Designing a minibinder against an Actinomycetes DUF3558 protein

The target was a DUF3558 domain-containing protein from Actinomycetes.

Target sequence: MTVSLLATAVLGGCGRTEDPSPSGSPSTAPPPTSVRDADPCSFLPRPQVTTYDLKRAGKDVSETSRSCAWTSAKFAMMILVRWDSQTLVDFGQAFPVPGEDDVELGGEGVVIGKSDVRPACAAAFLPEQGTVVEVVVGDTPPSTADAACERVKAIGASAVQEIRGQNLLDATPTAPPKTTP

Starting binder sequence: MRRRRLDFTLEELRRLAARPGGVDEAFDILFDAVANADDDDDPEDQRQVVLYMRALAALIRRAAR

Co-folded model of the target and the binder:
């Protein structure tokens, strides 16, 4: 019985180079390591899309920004990521500080501004040095700026948690005000 | 038309908003365009919606000062 040994050796050693898993693997690229390289449409988790009945309405990518916009019957919103040099000057000198008192969204200190004239609100924070994220809501009239800010706070908290869950939120403090009791 | 094209730059919208009653007019332009937006595959329409929302954010920042 030496025939069994021959068959076993040939089959086991069919000379196949061990290929890795089949090419059916999902994404081959590593996740982004900067918020600048992530898709801001991914920062709105699907439960929020469902809760607010949001549909995609806009998307843009430039050399110094990425953005995603959605609409529903009651409001429109955008998540904007910016890092152009004029944006940083605008935030350092002209950004609404303060809009409301100190606010945390998802454990991140943010600056909030609202419109005195129209029912709109925005929150902004710096997830990394030199980059600003803005969550913007405009409510369909009739509404109030406070109602728009409640949407910004709920949506913004989820977006911050999503950005953090993607490892895109830098621990280095560059500045939103902290919540004070 | 089915979609409003943004005819104003951010600068022009800021100038409009500086005039008496201009903030309301700027918001009306922006909201009307965004509220009628559809999720279609036309990249230019999607970019225009973003430009409108960015202008809205600029108006919010200005009003909050």
């Amino acid at each position: 019985m030496t025939v069994s040994l021959l068959a076993t050796a040939v089959l086991g050693g069919c000379g196949r180079t061990e290929d890795p898993s089949p090419s059916g693997s999902p994404s081959t690229a590593p996740p982004p390591t900067s918020v600048r390289d992530a898709d801001p449409c991914s920062f709105l988790p699907r439960p929020q899309v469902t809760t607010y009945d949001l549909k995609r309405a806009g998307k843009d990518v430039s050399e110094t920004s990425r953005s995603c916009a959605w609409t529903s019957a009651k409001f429109a919103m955008m998540i904007l990521v910016r890092w152009d040099s004029q944006t940083l000057v605008d935030f350092g000198q002209a950004f609404p500080v303060p809009g409301e008192d100190d606010v945390e969204l998802g454990g991140e200190g943010v600056v909030i501004g609202k419109s005195d004239v129209r029912p709109a609100c925005a929150a902004a924070f710096l997830p990394e040095q030199g980059t600003v994220v803005e969550v913007v809501v405009g409510d369909t009239p009739p509404s109030t700026a406070d109602a728009a800010c409640e949407r910004v706070k709920a949506i913004g908290a989820s977006a911050v948690q999503e950005i953090r869950g993607q490892n895109l939120l830098d621990a280095t403090p560059t500045a939103p005000p902290k919540t004070t009791p | 038309m089915r979609r409003r094209r943004l005819d104003f730059t951010l600068e022009e919208l800021r100038r409009l908003a500086a005039r008496p009653g201009g903030v309301d007019e700027a918001f009306d332009i922006l909201f009307d365009a965004v509220a009628n937006a559809d999720d279609d595959d036309d990249p230019e329409d999607q970019r225009q919606v973003v430009l409108y929302m960015r202008a809205l954010a600029a108006l919010i920042r200005r009003a909050a000062r």

Every structure described here, and every gain, loss or lack of change in binding, was estimated by computation rather than measured.

The first mutant changed the binder's aspartate 24 and arginine 61 to alanine, and was predicted to weaken binding greatly. Asp24, in helix 2, had formed a salt bridge with target Arg118. Arg61, in helix 3, had paired with target Glu134 and rested against Phe95, despite the nearby positive charge of Arg82. With both charged side chains removed, the binder could not be placed reliably, so the starting design was kept.

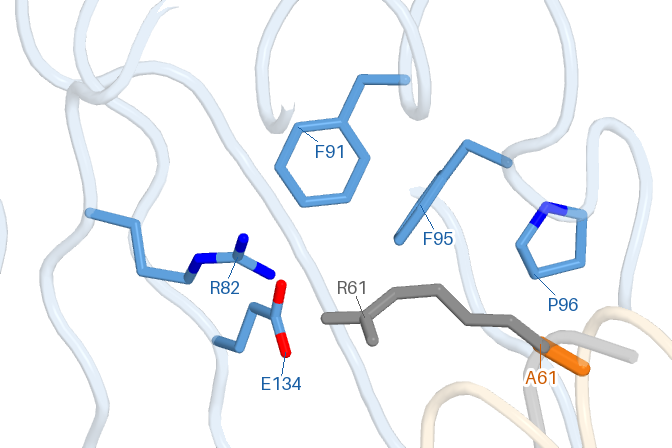
Arginine 61 to alanine, overlaid on the earlier pose near target Phe95 and Glu134, with the old side chain gray, the new one orange and target residues blue. Here and below, any dashes link polar atoms that lie close in one sampled model; the discussion ignores those that don't recur across predictions.

Changing arginine 61 to leucine alone also caused a large drop in predicted binding, and no dependable complex emerged. Leucine is hydrophobic but lacks arginine's reach and charge, which suggested that pairing with target Glu134 mattered.

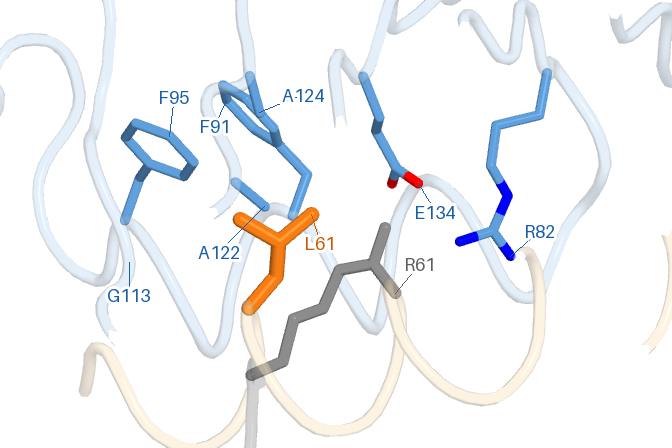
Arginine 61 to leucine, near target Arg82, Phe95 and Glu134.

Alanine 35 to methionine, in helix 2, was predicted to strengthen binding greatly. Alanine had made no lasting contact, whereas methionine reached target Thr71, Phe75 and Ala76. Its long, flexible, nonpolar side chain probably covered surface that a methyl group could not. Elsewhere, binder Phe31 gained contact with target Thr140, while binder Ile60 left target Gly113 and Lys114. This became the best design so far.

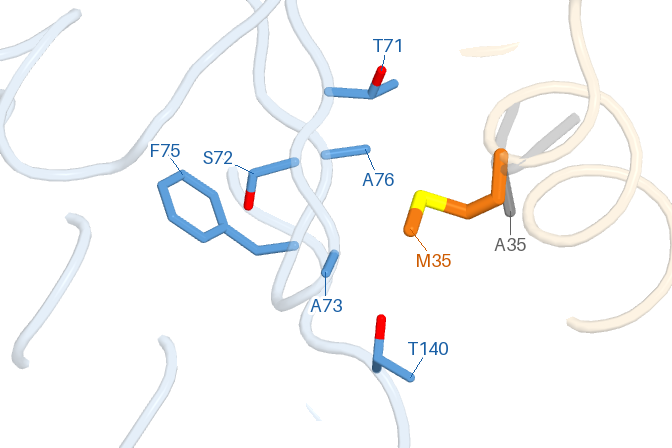
Alanine 35 to methionine, beside target Thr71, Phe75 and Ala76.

With arginine 54 to lysine, in helix 3, predicted binding weakened. Lysine preserved the hydrogen bond to target Ser65 and the contact with Met78, lost Leu80, and added a salt bridge to Asp60. These contacts did not clearly explain the decline, but they showed that an extra charge pair need not improve a design.

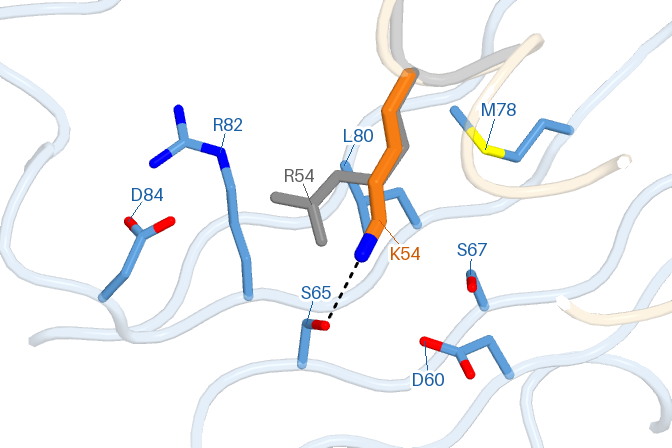
Arginine 54 to lysine, among target Asp60, Ser65, Met78 and Leu80.

The next mutant combined phenylalanine 31 to tyrosine with alanine 64 to serine, and was expected to weaken binding. Tyr31, in helix 2, stayed against target Gly138 through Thr140, reached Arg118 and Pro141, and hydrogen-bonded to Thr140. Near the binder's end, where alanine had no stable contact, Ser64 met target Pro96 and bonded to the Lys114 backbone. Hydroxyl groups must give up water to form such bonds, which may have offset their benefit. Neither substitution was kept.

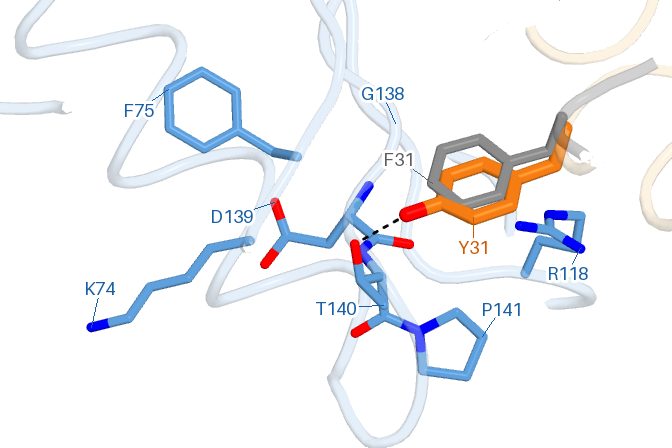
Phenylalanine 31 to tyrosine, by target Arg118 and Gly138 through Pro141.

Aspartate 24 to methionine together with isoleucine 60 to lysine sharply weakened predicted binding and left the binder's placement uncertain. The former removed the salt bridge to target Arg118. The latter put a charge in helix 3 where isoleucine had nestled against target Ser115, Ala120 and Cys121. That uncharged patch may suit lysine poorly, although the two effects could not be separated.

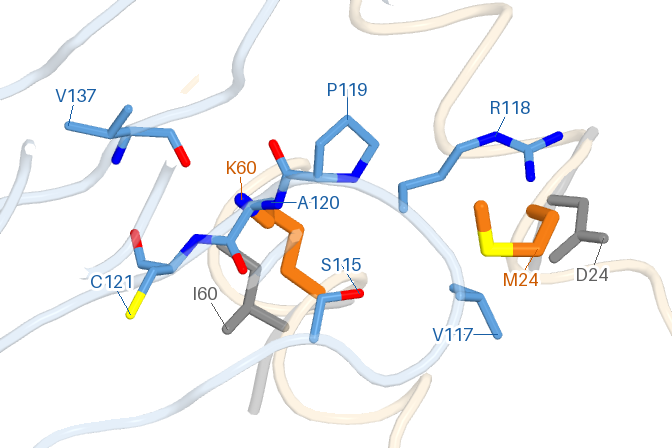
Isoleucine 60 to lysine and aspartate 24 to methionine, overlaid on the earlier pose near target Ser115, Arg118, Ala120 and Cys121.

Pairing valine 49 to tyrosine with arginine 54 to leucine was predicted to weaken binding severely. Val49, in helix 3, had lain against target Ala57 and Gly58, where a bulky ring might not fit, and leucine could not reproduce binder Arg54's hydrogen bond to target Ser65. Without a trustworthy model of the complex, both explanations remained tentative.

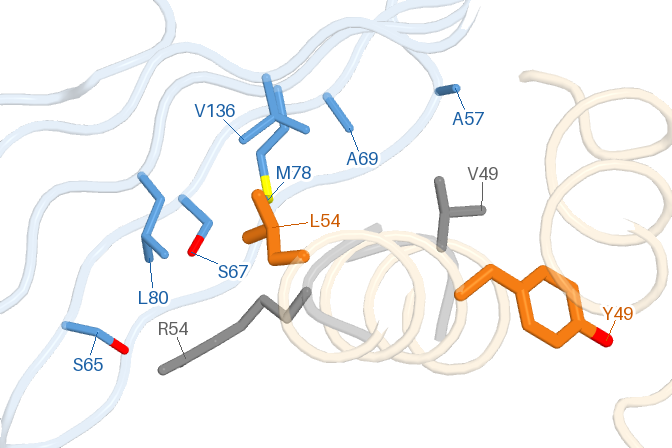
Arginine 54 to leucine and valine 49 to tyrosine, overlaid on the earlier pose near target Ala57, Ser65, Met78 and Leu80.

Arginine 54 to asparagine left predicted binding about the same and was not adopted. The shorter side chain still touched target Met78 but lost Ser65 and Leu80, so those contacts appeared dispensable. Interactions farther along the helix may have compensated: binder Arg62 bonded to the backbone of target Pro96, and binder Arg65 paired with target Asp116.

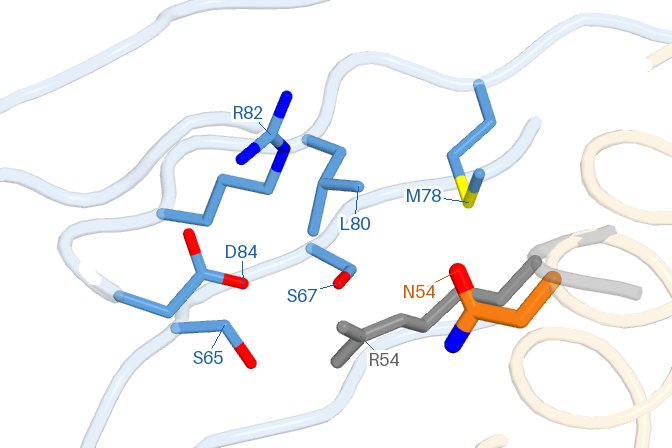
Arginine 54 to asparagine, near target Ser65, Met78 and Leu80.

When phenylalanine 27 was changed to glutamine and valine 50 to alanine, computed binding weakened. In helix 2, Gln27 retained contact with target Arg118 but lost Ala120. In helix 3, Ala50 remained on target Gly58 through Asp60 but no longer reached Ser67. Both substitutions removed nonpolar surface, so looser packing at either site could have been responsible.

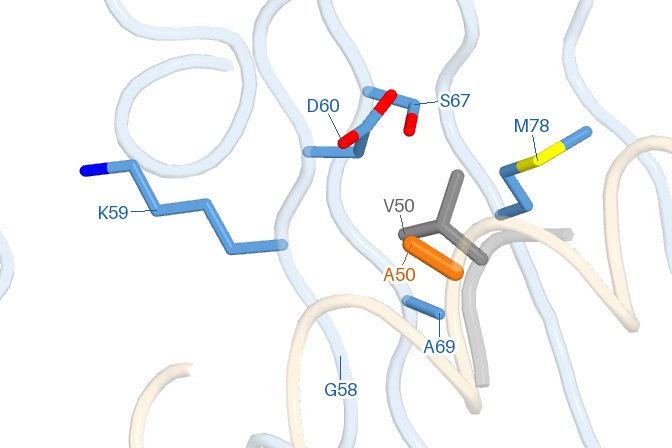
Valine 50 to alanine, facing target Gly58, Lys59, Asp60 and Ser67.

For arginine 54 to proline with arginine 62 to glycine, the prediction was much weaker binding, with no credible bound arrangement. Arg54 had touched target Ser65, Met78 and Leu80, while binder Arg62 had no consistent partner. Proline interrupts helical hydrogen bonding and glycine loosens the backbone, so the pair may have destabilized helix 3.

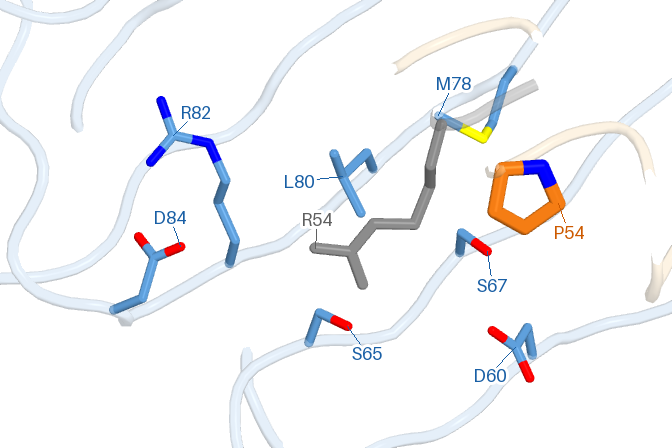
Arginine 54 to proline, opposite target Ser65, Met78 and Leu80.

Aspartate 24 to alanine, combined with phenylalanine 27 to tyrosine, was predicted to strengthen binding. Ala24 gave up the salt bridge to target Arg118 and only grazed that residue and Val117. Tyr27 lay against target Arg118 and Ala120, as phenylalanine had, and binder Gln46 gained a hydrogen bond to target Arg56. The local contacts offered no clear reason for the gain, and neither substitution could be credited alone. Both joined Met35 in the best design so far.

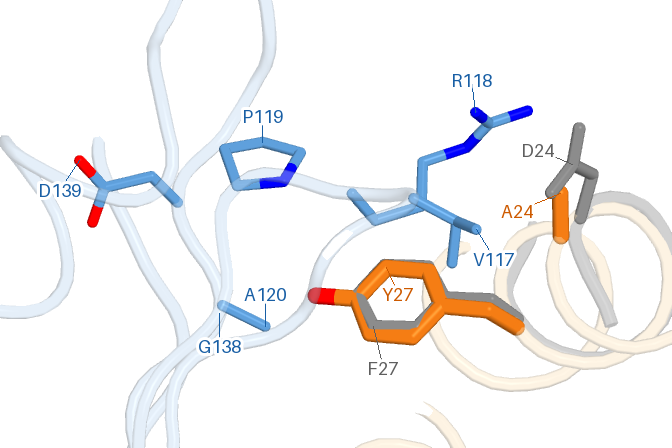
Phenylalanine 27 to tyrosine and aspartate 24 to alanine, beside target Val117, Arg118 and Ala120.

Returning tyrosine 27 to phenylalanine while changing methionine 53 to phenylalanine greatly weakened modelled binding. Phe27 lost target Ala120. Phe53, in helix 3, kept methionine's contacts with target Ala76 through Met78 and added Val136. However, binder Ala57 lost target Val136, and binder Arg61 lost its salt bridge to target Glu134. The rigid ring at position 53 may have disturbed how the helix sat, though the reversal at 27 could also have contributed.

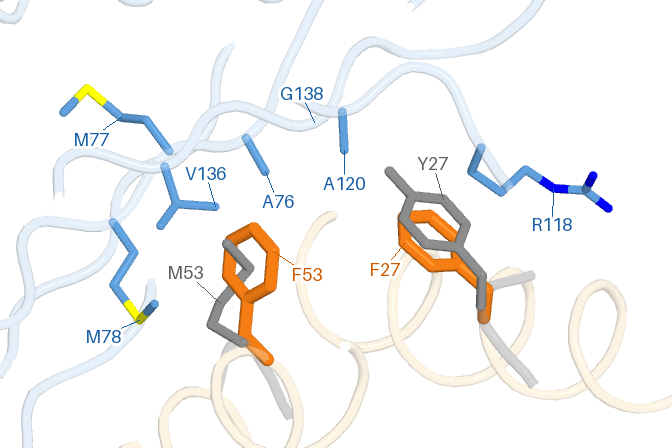
Methionine 53 and tyrosine 27 each changed to phenylalanine, near target Met78, Arg118, Ala120 and Val136.

A mutant carrying valine 49 to threonine and alanine 57 to arginine made little difference to predicted binding. In helix 3, Arg57 exchanged alanine's contact with target Val136 for Leu80 and Ala94, and formed salt bridges with Asp90 and Glu134 close to the like-charged Arg82. The binder shifted, and its Thr49 left target Ala57 and Gly58 to brush Ala69 and Thr71. Gains and losses may have cancelled, and the pair was set aside.

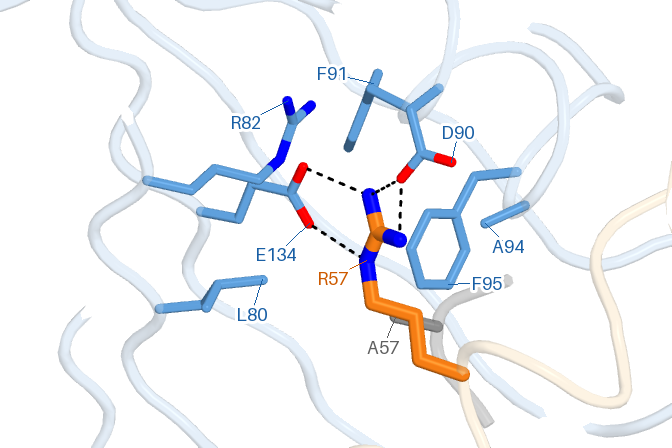
Alanine 57 to arginine, among target Leu80, Arg82, Asp90 and Glu134.

Aspartate 39 to glutamate, in a binder loop, was predicted to be roughly neutral and was not kept. Aspartate had only skimmed target Lys55 and Arg56. The longer glutamate leaned on Lys55 without forming a salt bridge, apparently too small a change to matter.

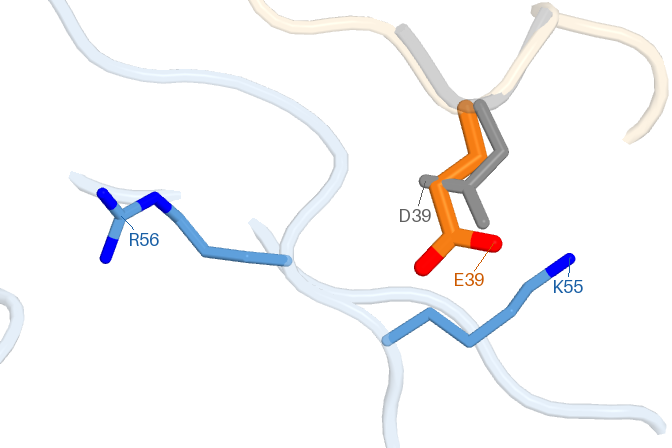
Aspartate 39 to glutamate, next to target Lys55 and Arg56.

With phenylalanine 31 to tyrosine and valine 50 to isoleucine, computed binding was essentially unchanged. Tyr31 hydrogen-bonded to the target backbone from Gly138 to Thr140 and to the Thr140 side chain. Ile50 extended valine's footprint to target Cys68 and Ala69, while binder Gln46 lost its bond to target Arg56. The added contacts brought no evident benefit, and neither substitution was carried forward.

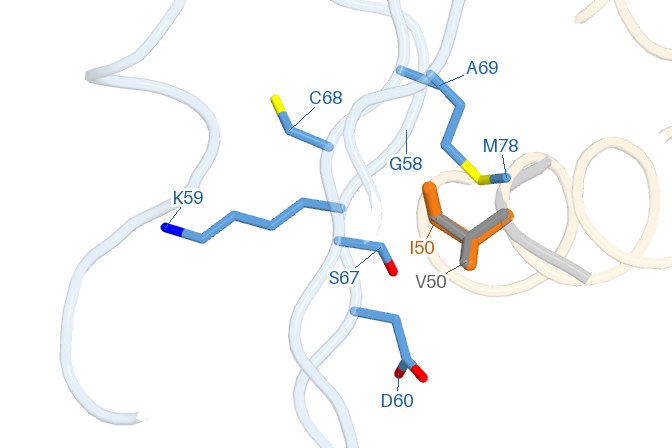
Valine 50 to isoleucine, against target Gly58 through Asp60 and Ser67 through Ala69.

Valine 49 to threonine on its own had no appreciable effect on predicted binding. Similar to valine in shape, threonine stayed against target Ala57 and Gly58 and added a hydrogen bond to the Ala57 backbone. That bond perhaps just repaid the cost of taking a hydroxyl out of water, and valine was retained.

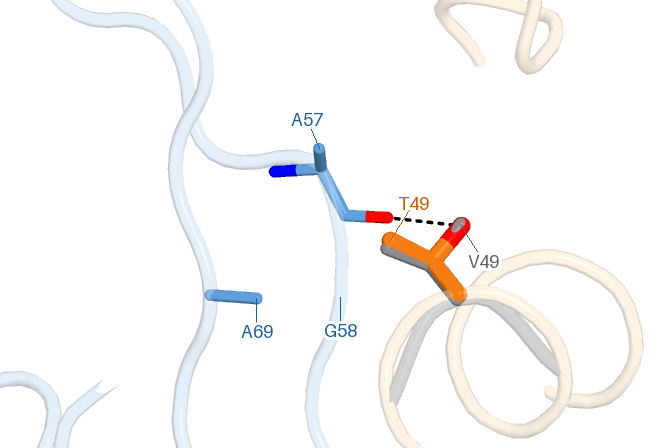
Valine 49 to threonine, beside target Ala57, Gly58 and Ala69.

The best design overall carried aspartate 24 to alanine, phenylalanine 27 to tyrosine and alanine 35 to methionine. It was predicted to bind far more strongly than the starting design, with a confidently modelled interface.

Final binder sequence: MRRRRLDFTLEELRRLAARPGGVAEAYDILFDAVMNADDDDDPEDQRQVVLYMRALAALIRRAAR

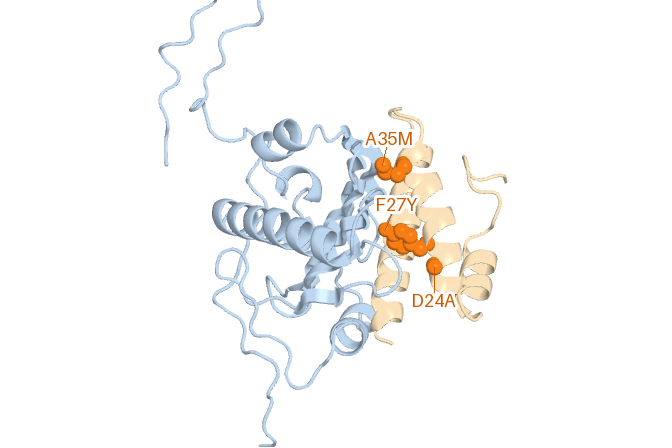
The final complex, with the target pale blue, the binder pale orange and the substituted Ala24, Tyr27 and Met35 side chains as orange spheres.

Against this target, the predictions favored a binder that packed with helices 2 and 3. On helix 2, the clearest gain came from a long nonpolar side chain at position 35, which in the final design touched target Thr71. Tyrosine at 27, against target Arg118 and Ala120, was favored in combination with alanine at 24. Binder Phe31 covered target Gly138 through Thr140, and binder Asp28, never varied, supplied the salt bridge to target Arg118.

On helix 3, the predictions favored keeping compact, branched side chains at 49 and 50 against the target strand around Gly58, flexible methionine at 53 on target Ala76 through Met78, isoleucine at 60 by target Ala120, and above all arginine at 61 for target Glu134. Position 54 accepted arginine or asparagine. Binder Gln46 and Arg47, also never varied, made polar contacts with target Arg56, Lys59 and Asp60.

The predictions argued against leucine at 61 and lysine at 54. Less certainly, because they were tried only in pairs, aromatic rings at 49 or 53, lysine at 60, reduced nonpolar surface at 27 and 50, and helix-breaking residues were also disfavored. Extra hydrogen bonds or salt bridges were by themselves a poor guide to stronger predicted binding.